Researcher: The target is a contact-dependent growth inhibition system immunity protein from Paraburkholderia. The site is a largely helical surface mixing acidic and aromatic side chains, and the binder is a nanobody.

Target sequence: MNMIYKNLDEFLGAYFHQDWSEDEPTADRIVNKYLSEWPRGDALLALRELEDLLSKNHDETKLRELLDEMGCYYDPSGDAMTCTSWLSNVREKMATRLLE

Starting nanobody: QVQLVESGGGLVQPGGSLRLSCVDSRSRSGHAIMNWYRQAPGKERELVAALLGRYRTEYADSVKGRFTISRDNAKNTVYLQMRDLKPEDTAVYYCNLGTPKNPEDSPWGQGTQVTVSS

Here is the predicted structure of the unmutated complex.
């Protein structure tokens, strides 16, 4: 468990687990599933943590390490995305869905 | 298609213990949210415990300190460990994948009967 990003860790580890593609065919649909199922208040905490993570401007090597530490088995490079671009897209989707 | 199978119920004396199990017999993948509900005769189905994600648990006030929900990821099985059972705990117990606020978003299984009597 990542103690700094506890809520983001719960999101990524639970929804992007080892067999995540059996749950939904795409990473985007996994994020939709999380936002439809997870309590809104806790998802807002995960959003704030993701914003903080992105504000640190970590390089791709560090981001991959953090995603692995948080139990995320999804690899954005399989969809021609960097970890940064993928996480930025996730942040935007979460903000749109949660702050509407 | 999700098909939830509950097991582990039975007849037990007050103060006894039981461990219930829940598996999805149609899918190998884990589920991020698993809940236990119970329904006593003539009563509404009520939330007993919820496991959200890998670590977060929630309990009805009536079972706090006596019941523990947990997951064995190797077996893709969710458990409800019940201790210090009381006659009031007598019910059919069901697991469910929906959030506590939207339990009907997931199919219900057959349930497993727990009977607590002298």

Modeller: All structures and binding changes here are computed, not measured. Numbering is sequential along each chain, not by an antibody scheme. Initially, CDR1 lies against target Tyr15, Glu37 and Trp38, CDR2 forms salt bridges with target Asp9 and Asp42, and CDR3 touches target Glu37.

Researcher: Would you expect G53W to help this binder engage the target?

Modeller: No, it should hinder engagement severely. Gly53 in CDR2 only grazes target Ala14 and Trp38, and with tryptophan the nanobody cannot be placed reliably. There is probably no room for so large a ring.

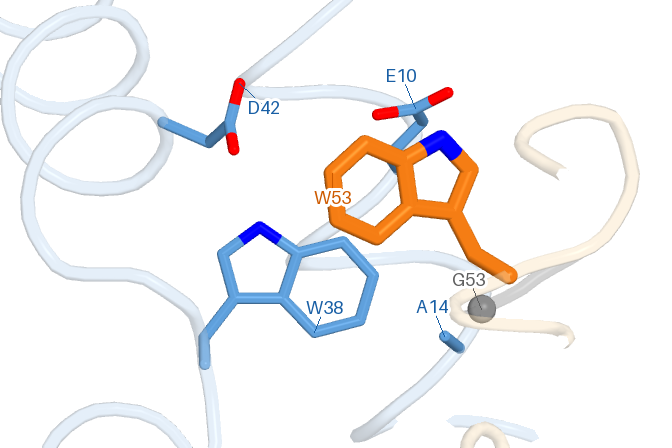
G53W overlaid on the earlier pose, with the old residue gray, the new orange, and target residues including Ala14 and Trp38 blue. Each close-up shows one of several predicted models, with close polar atoms joined by dashes; some don't hold up in repeat predictions, and the text doesn't count them.

Researcher: Would R54Y be a gain or a loss for binding?

Modeller: A large predicted loss. Arg54 in CDR2 forms a salt bridge with target Asp9, hydrogen-bonds to the backbones of Asp9 and Met70, and lies across Gly13 and Ala14. Neutral tyrosine cannot reproduce that charge pairing, and the candidate has no dependable pose.

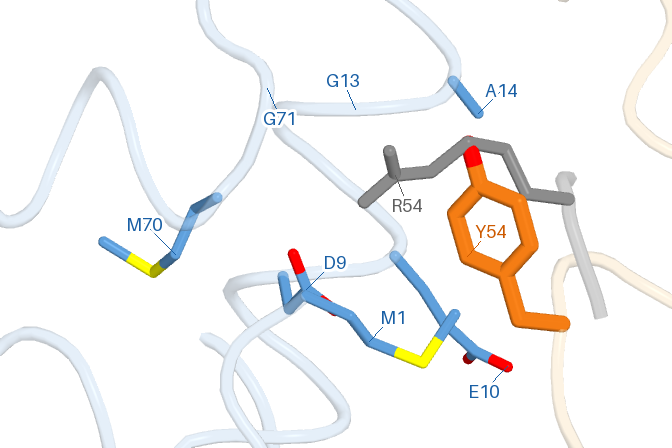
R54Y beside target Asp9, Gly13, Ala14 and Met70.

Researcher: Where does A32I belong: stronger binder, weaker binder, or no change?

Modeller: Stronger binder, by prediction. Ala32 in CDR1 touches target Tyr15, while isoleucine also reaches Ala14, plausibly covering this nonpolar patch better. Binder Tyr55 gains contact with target Glu10 too. This becomes the best design so far.

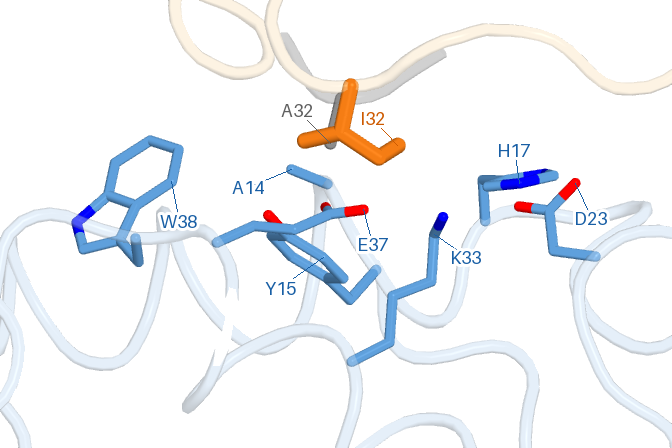
A32I beside target Ala14 and Tyr15.

Researcher: Does S29I+I32G cost us anything in binding?

Modeller: Yes, much of the predicted binding is lost. Binder Ser29 hydrogen-bonds to the backbone of target Glu22, and binder Ile32 covers target Ala14 and Tyr15. The substitutions remove both a hydroxyl and that nonpolar cover, and no credible pose emerges. Either could be responsible.

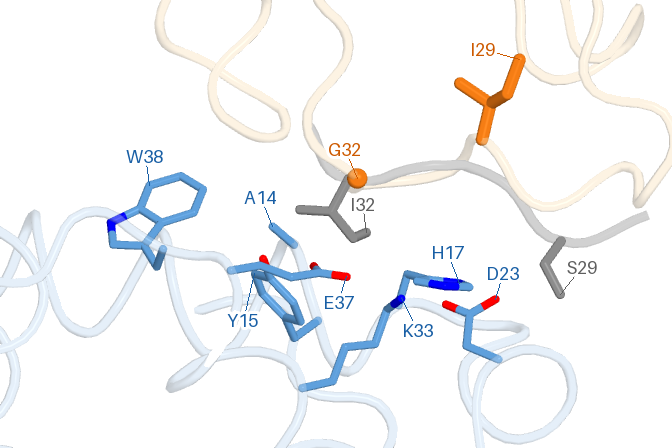
S29I+I32G overlaid on the earlier pose, near target Ala14, Tyr15 and Asp23.

Researcher: Following I32L, how does the binder compare with the best design so far?

Modeller: It is predicted to bind far worse. Where isoleucine rests against target Ala14 and Tyr15, leucine yields no reliable placement. The two are isomers, so branching may matter, though the contacts don't explain so steep a drop.

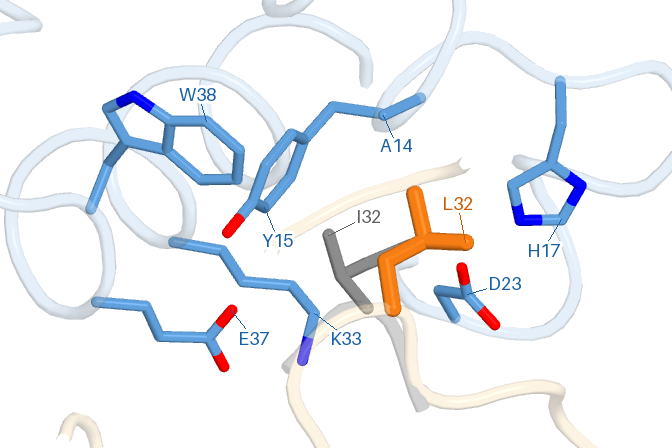
I32L overlaid on the earlier pose, near target Ala14 and Tyr15.

Researcher: Would you expect I33F+L52M to help engagement?

Modeller: Yes, it should help. Binder Phe33 keeps isoleucine's contacts with target Glu37 and Trp38, while binder Met52 keeps leucine's contact with Trp38 but loses target Pro39. Binder Arg56 adds a backbone hydrogen bond to target Glu10. An aromatic ring and a flexible thioether may fit around the tryptophan better, though their contributions can't be separated. Both carry forward.

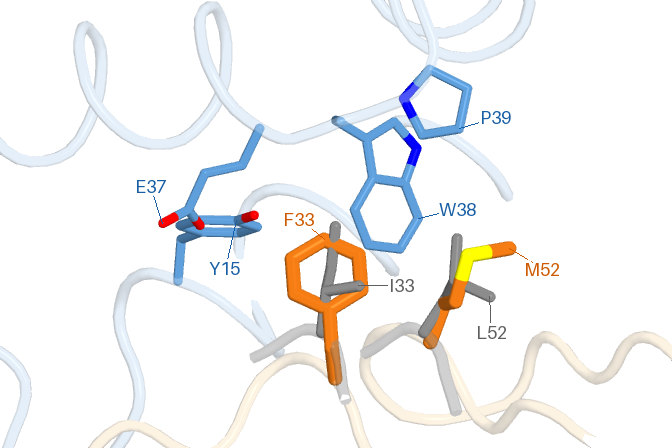
I33F+L52M around target Glu37, Trp38 and Pro39.

Researcher: Is I32G+M52L a gain or a loss?

Modeller: A large loss in the model. Binder Leu52 still meets target Trp38, but binder Gly32 gives up target Tyr15 and only brushes Gly13 and Ala14. The nanobody shifts: its Arg26 gains salt bridges with target Asp19 and Glu22, while its Phe33 and Arg54 lose contacts. Since leucine is tolerated in earlier designs, glycine is the likelier cause.

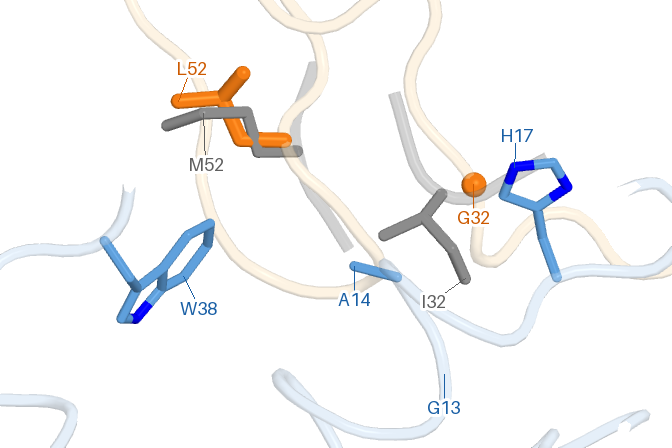
I32G+M52L near target Gly13, Ala14 and Trp38, with the old binder overlaid on the new pose.

Researcher: Is R54W+R56H a stronger binder, a weaker one, or no change?

Modeller: A much weaker predicted binder. Binder Trp54 stays against target Gly13 and Ala14 but loses the Asp9 salt bridge. Binder His56 touches target Trp38 and replaces the Asp42 salt bridge with a hydrogen bond. Removing positive charge probably suits this acidic surface poorly.

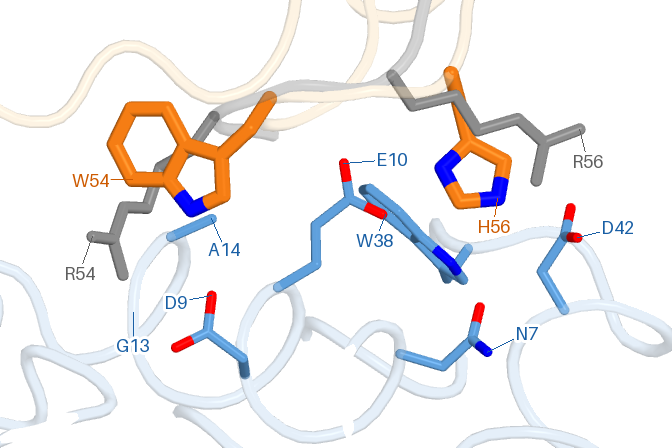
R54W+R56H near target Asp9, Glu10, Trp38 and Asp42.

Researcher: Does R54M+Y55N cost us anything?

Modeller: Yes, modelled binding falls sharply. Binder Arg54's network around target Asp9 disappears, as do binder Tyr55's contacts with target Met1 and Glu10. Neither replacement holds a lasting contact, so this stretch of CDR2 seems to let go.

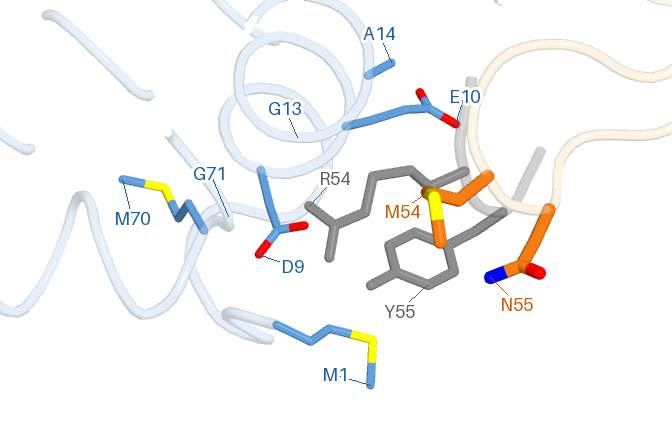
R54M+Y55N near target Met1, Asp9 and Glu10.

Researcher: How does S29V+F33I compare with the best design so far?

Modeller: It is expected to bind worse. Binder Val29 cannot make serine's hydrogen bond to target Glu22. Binder Ile33 still meets target Glu37 and Trp38, but offers less surface than phenylalanine. Either difference could account for the decline.

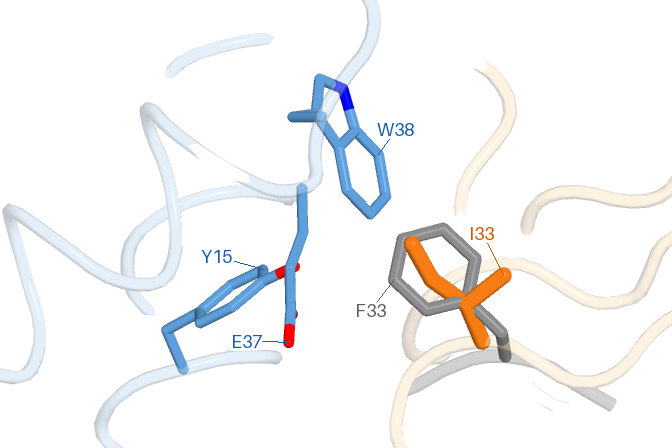
F33I beside target Tyr15, Glu37 and Trp38.

Researcher: Should M52F+R54W help the binder engage?

Modeller: No, it should hinder engagement greatly. Binder Phe52 touches target Pro39 as well as Trp38, but binder Trp54 loses the salt bridge to target Asp9 and the hydrogen bond to the Met70 backbone. Extra aromatic surface apparently cannot replace those polar links.

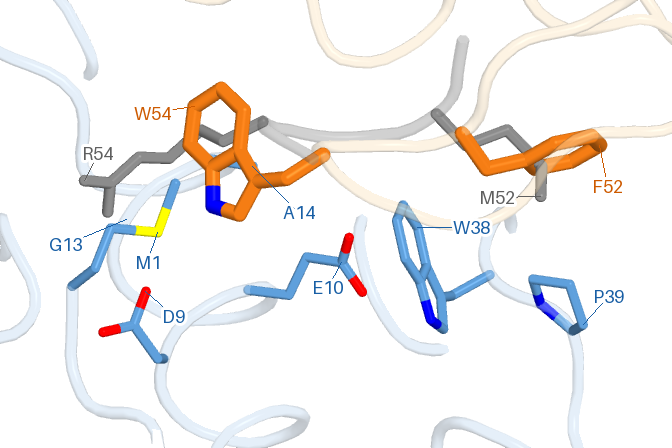
M52F+R54W near target Asp9, Glu10, Trp38 and Pro39.

Researcher: Would I32M be a gain or a loss?

Modeller: Neither one, as computed. Binder Ile32 now touches target Tyr15, and methionine extends to Ala14 and Trp38 as well. The cost of ordering a flexible chain may offset the added contact. Isoleucine stays.

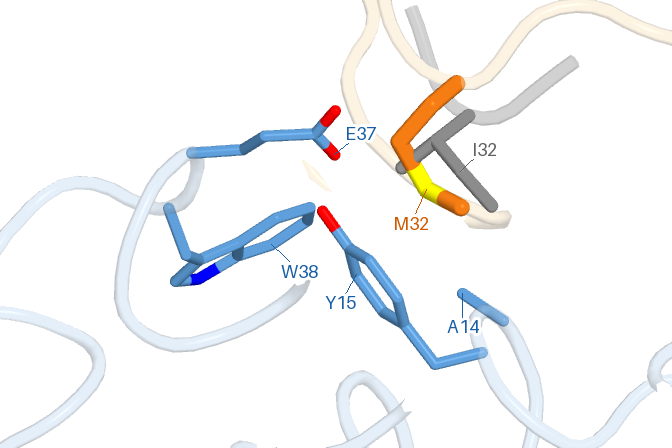
I32M beside target Ala14, Tyr15 and Trp38.

Researcher: How would you sort Y55G: stronger, weaker, or unchanged?

Modeller: Weaker, the model predicts. Binder Tyr55 lies against target Met1 and Glu10, with a backbone hydrogen bond to the latter. Glycine hardly reaches Glu10, and binder Arg56 loses its own bond there. The ring probably supplies surface, while glycine may loosen the loop.

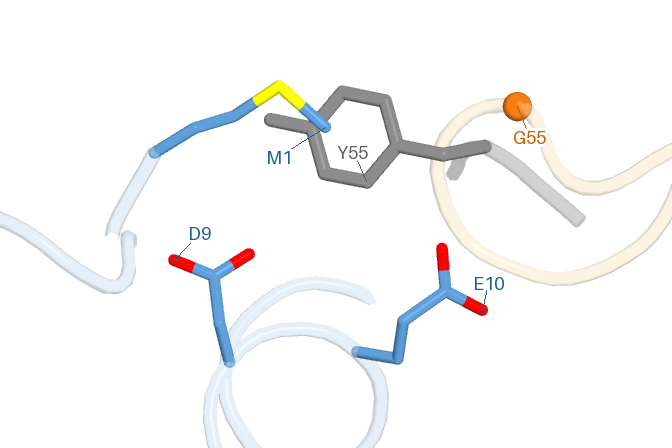
Y55G near target Met1, Asp9 and Glu10.

Researcher: Is there a binding cost to I32F+Y55D?

Modeller: Yes, predicted binding drops. Binder Phe32 keeps target Tyr15 and adds target Lys33, but binder Asp55 holds none of tyrosine's contacts. CDR2's backbone hydrogen bonds to target Glu10 vanish, although binder Arg56 gains a salt bridge there. Nearby acids may repel the aspartate, but its effect isn't isolated.

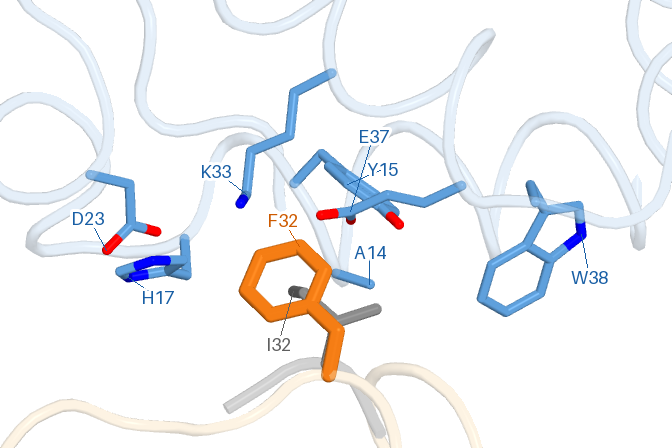
I32F beside target Ala14, Tyr15 and Lys33.

Researcher: After F33R+T99H, how does binding compare with the best design so far?

Modeller: It is computed to be far worse. Binder Phe33 rests on target Glu37 and Trp38, and Thr99 in CDR3 on Glu37, but neither replacement maintains contact. Arginine finds no salt bridge despite the nearby glutamate, suggesting that fit matters more than charge here.

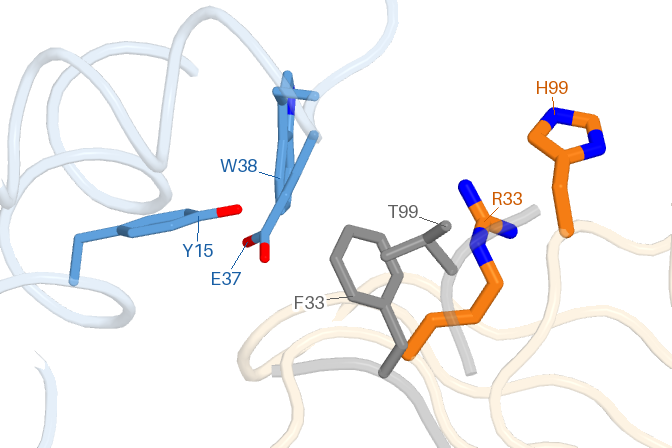
F33R+T99H near target Tyr15, Glu37 and Trp38.

Researcher: Would you expect G30R+K101R to help engagement?

Modeller: Yes, it should help. Binder Gly30 and Lys101 only skim target His17 and Ser36, respectively. Arg30 now lies against His17, while Arg101 hydrogen-bonds to the backbone of target Leu35 and runs along Ser36, Glu37 and Trp38. Binder Pro100 and Asn102 also join the interface. The arginines seem to offer reach and hydrogen bonding rather than salt bridges. Both carry forward, with neither credited alone.

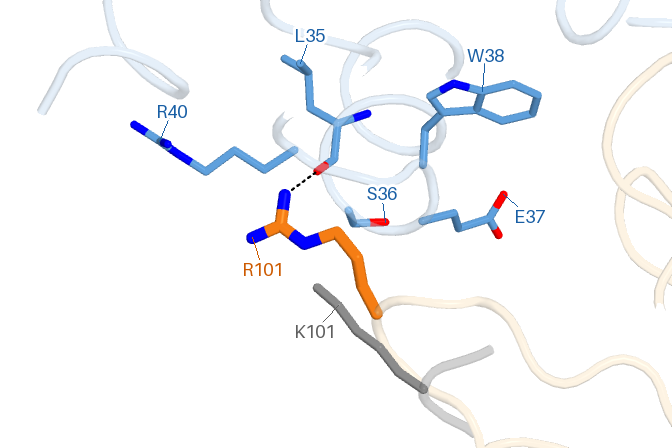
K101R beside target Leu35, Ser36, Glu37 and Trp38.

Researcher: Would R28I+T99P be a gain or a loss?

Modeller: A predicted loss. Binder position 28 has no persistent contact before or after, and binder Pro99 touches target Glu37 as threonine does. However, binder Pro100 loses target Pro39 and binder Arg101 loses target Ser36, while binder Arg30 trades target His17 for a Glu22 salt bridge. Proline may distort CDR3, though the lost positive charge could also matter.

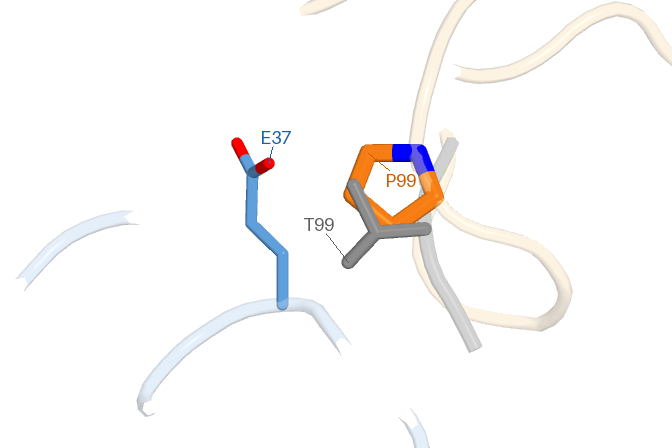
T99P beside target Glu37.

Researcher: Which design is best overall?

Modeller: The one carrying G30R+A32I+I33F+L52M+K101R. It is predicted to bind far better than the start, with a confidently modelled interface.

Final sequence: QVQLVESGGGLVQPGGSLRLSCVDSRSRSRHIFMNWYRQAPGKERELVAALMGRYRTEYADSVKGRFTISRDNAKNTVYLQMRDLKPEDTAVYYCNLGTPRNPEDSPWGQGTQVTVSS

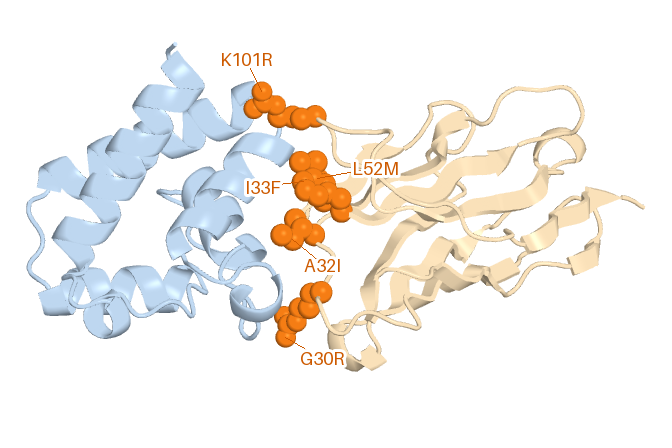
The final complex, with the target pale blue, the binder pale orange, and side chains that differ from the start as orange spheres.

Researcher: What does this target want from a binder?

Modeller: The predictions favor a nonpolar centre: isoleucine or methionine at binder position 32 against target Ala14 and Tyr15, and binder Phe33 together with Met52 around target Trp38. Beside it, they favor binder Arg54 and Arg56 facing target Asp9 and Asp42, with the ring of binder Tyr55 against target Met1. Binder Arg30 and Arg101, favored as a pair, extend the interface to target His17 and the stretch from Leu35 to Trp38.

They argue against replacing binder Arg54, and against tryptophan at 53, leucine at 32 or glycine at 55. Glycine at 32, arginine at 33, aspartate at 55, and histidine or proline at 99 also look unfavorable, though that evidence comes only from paired substitutions.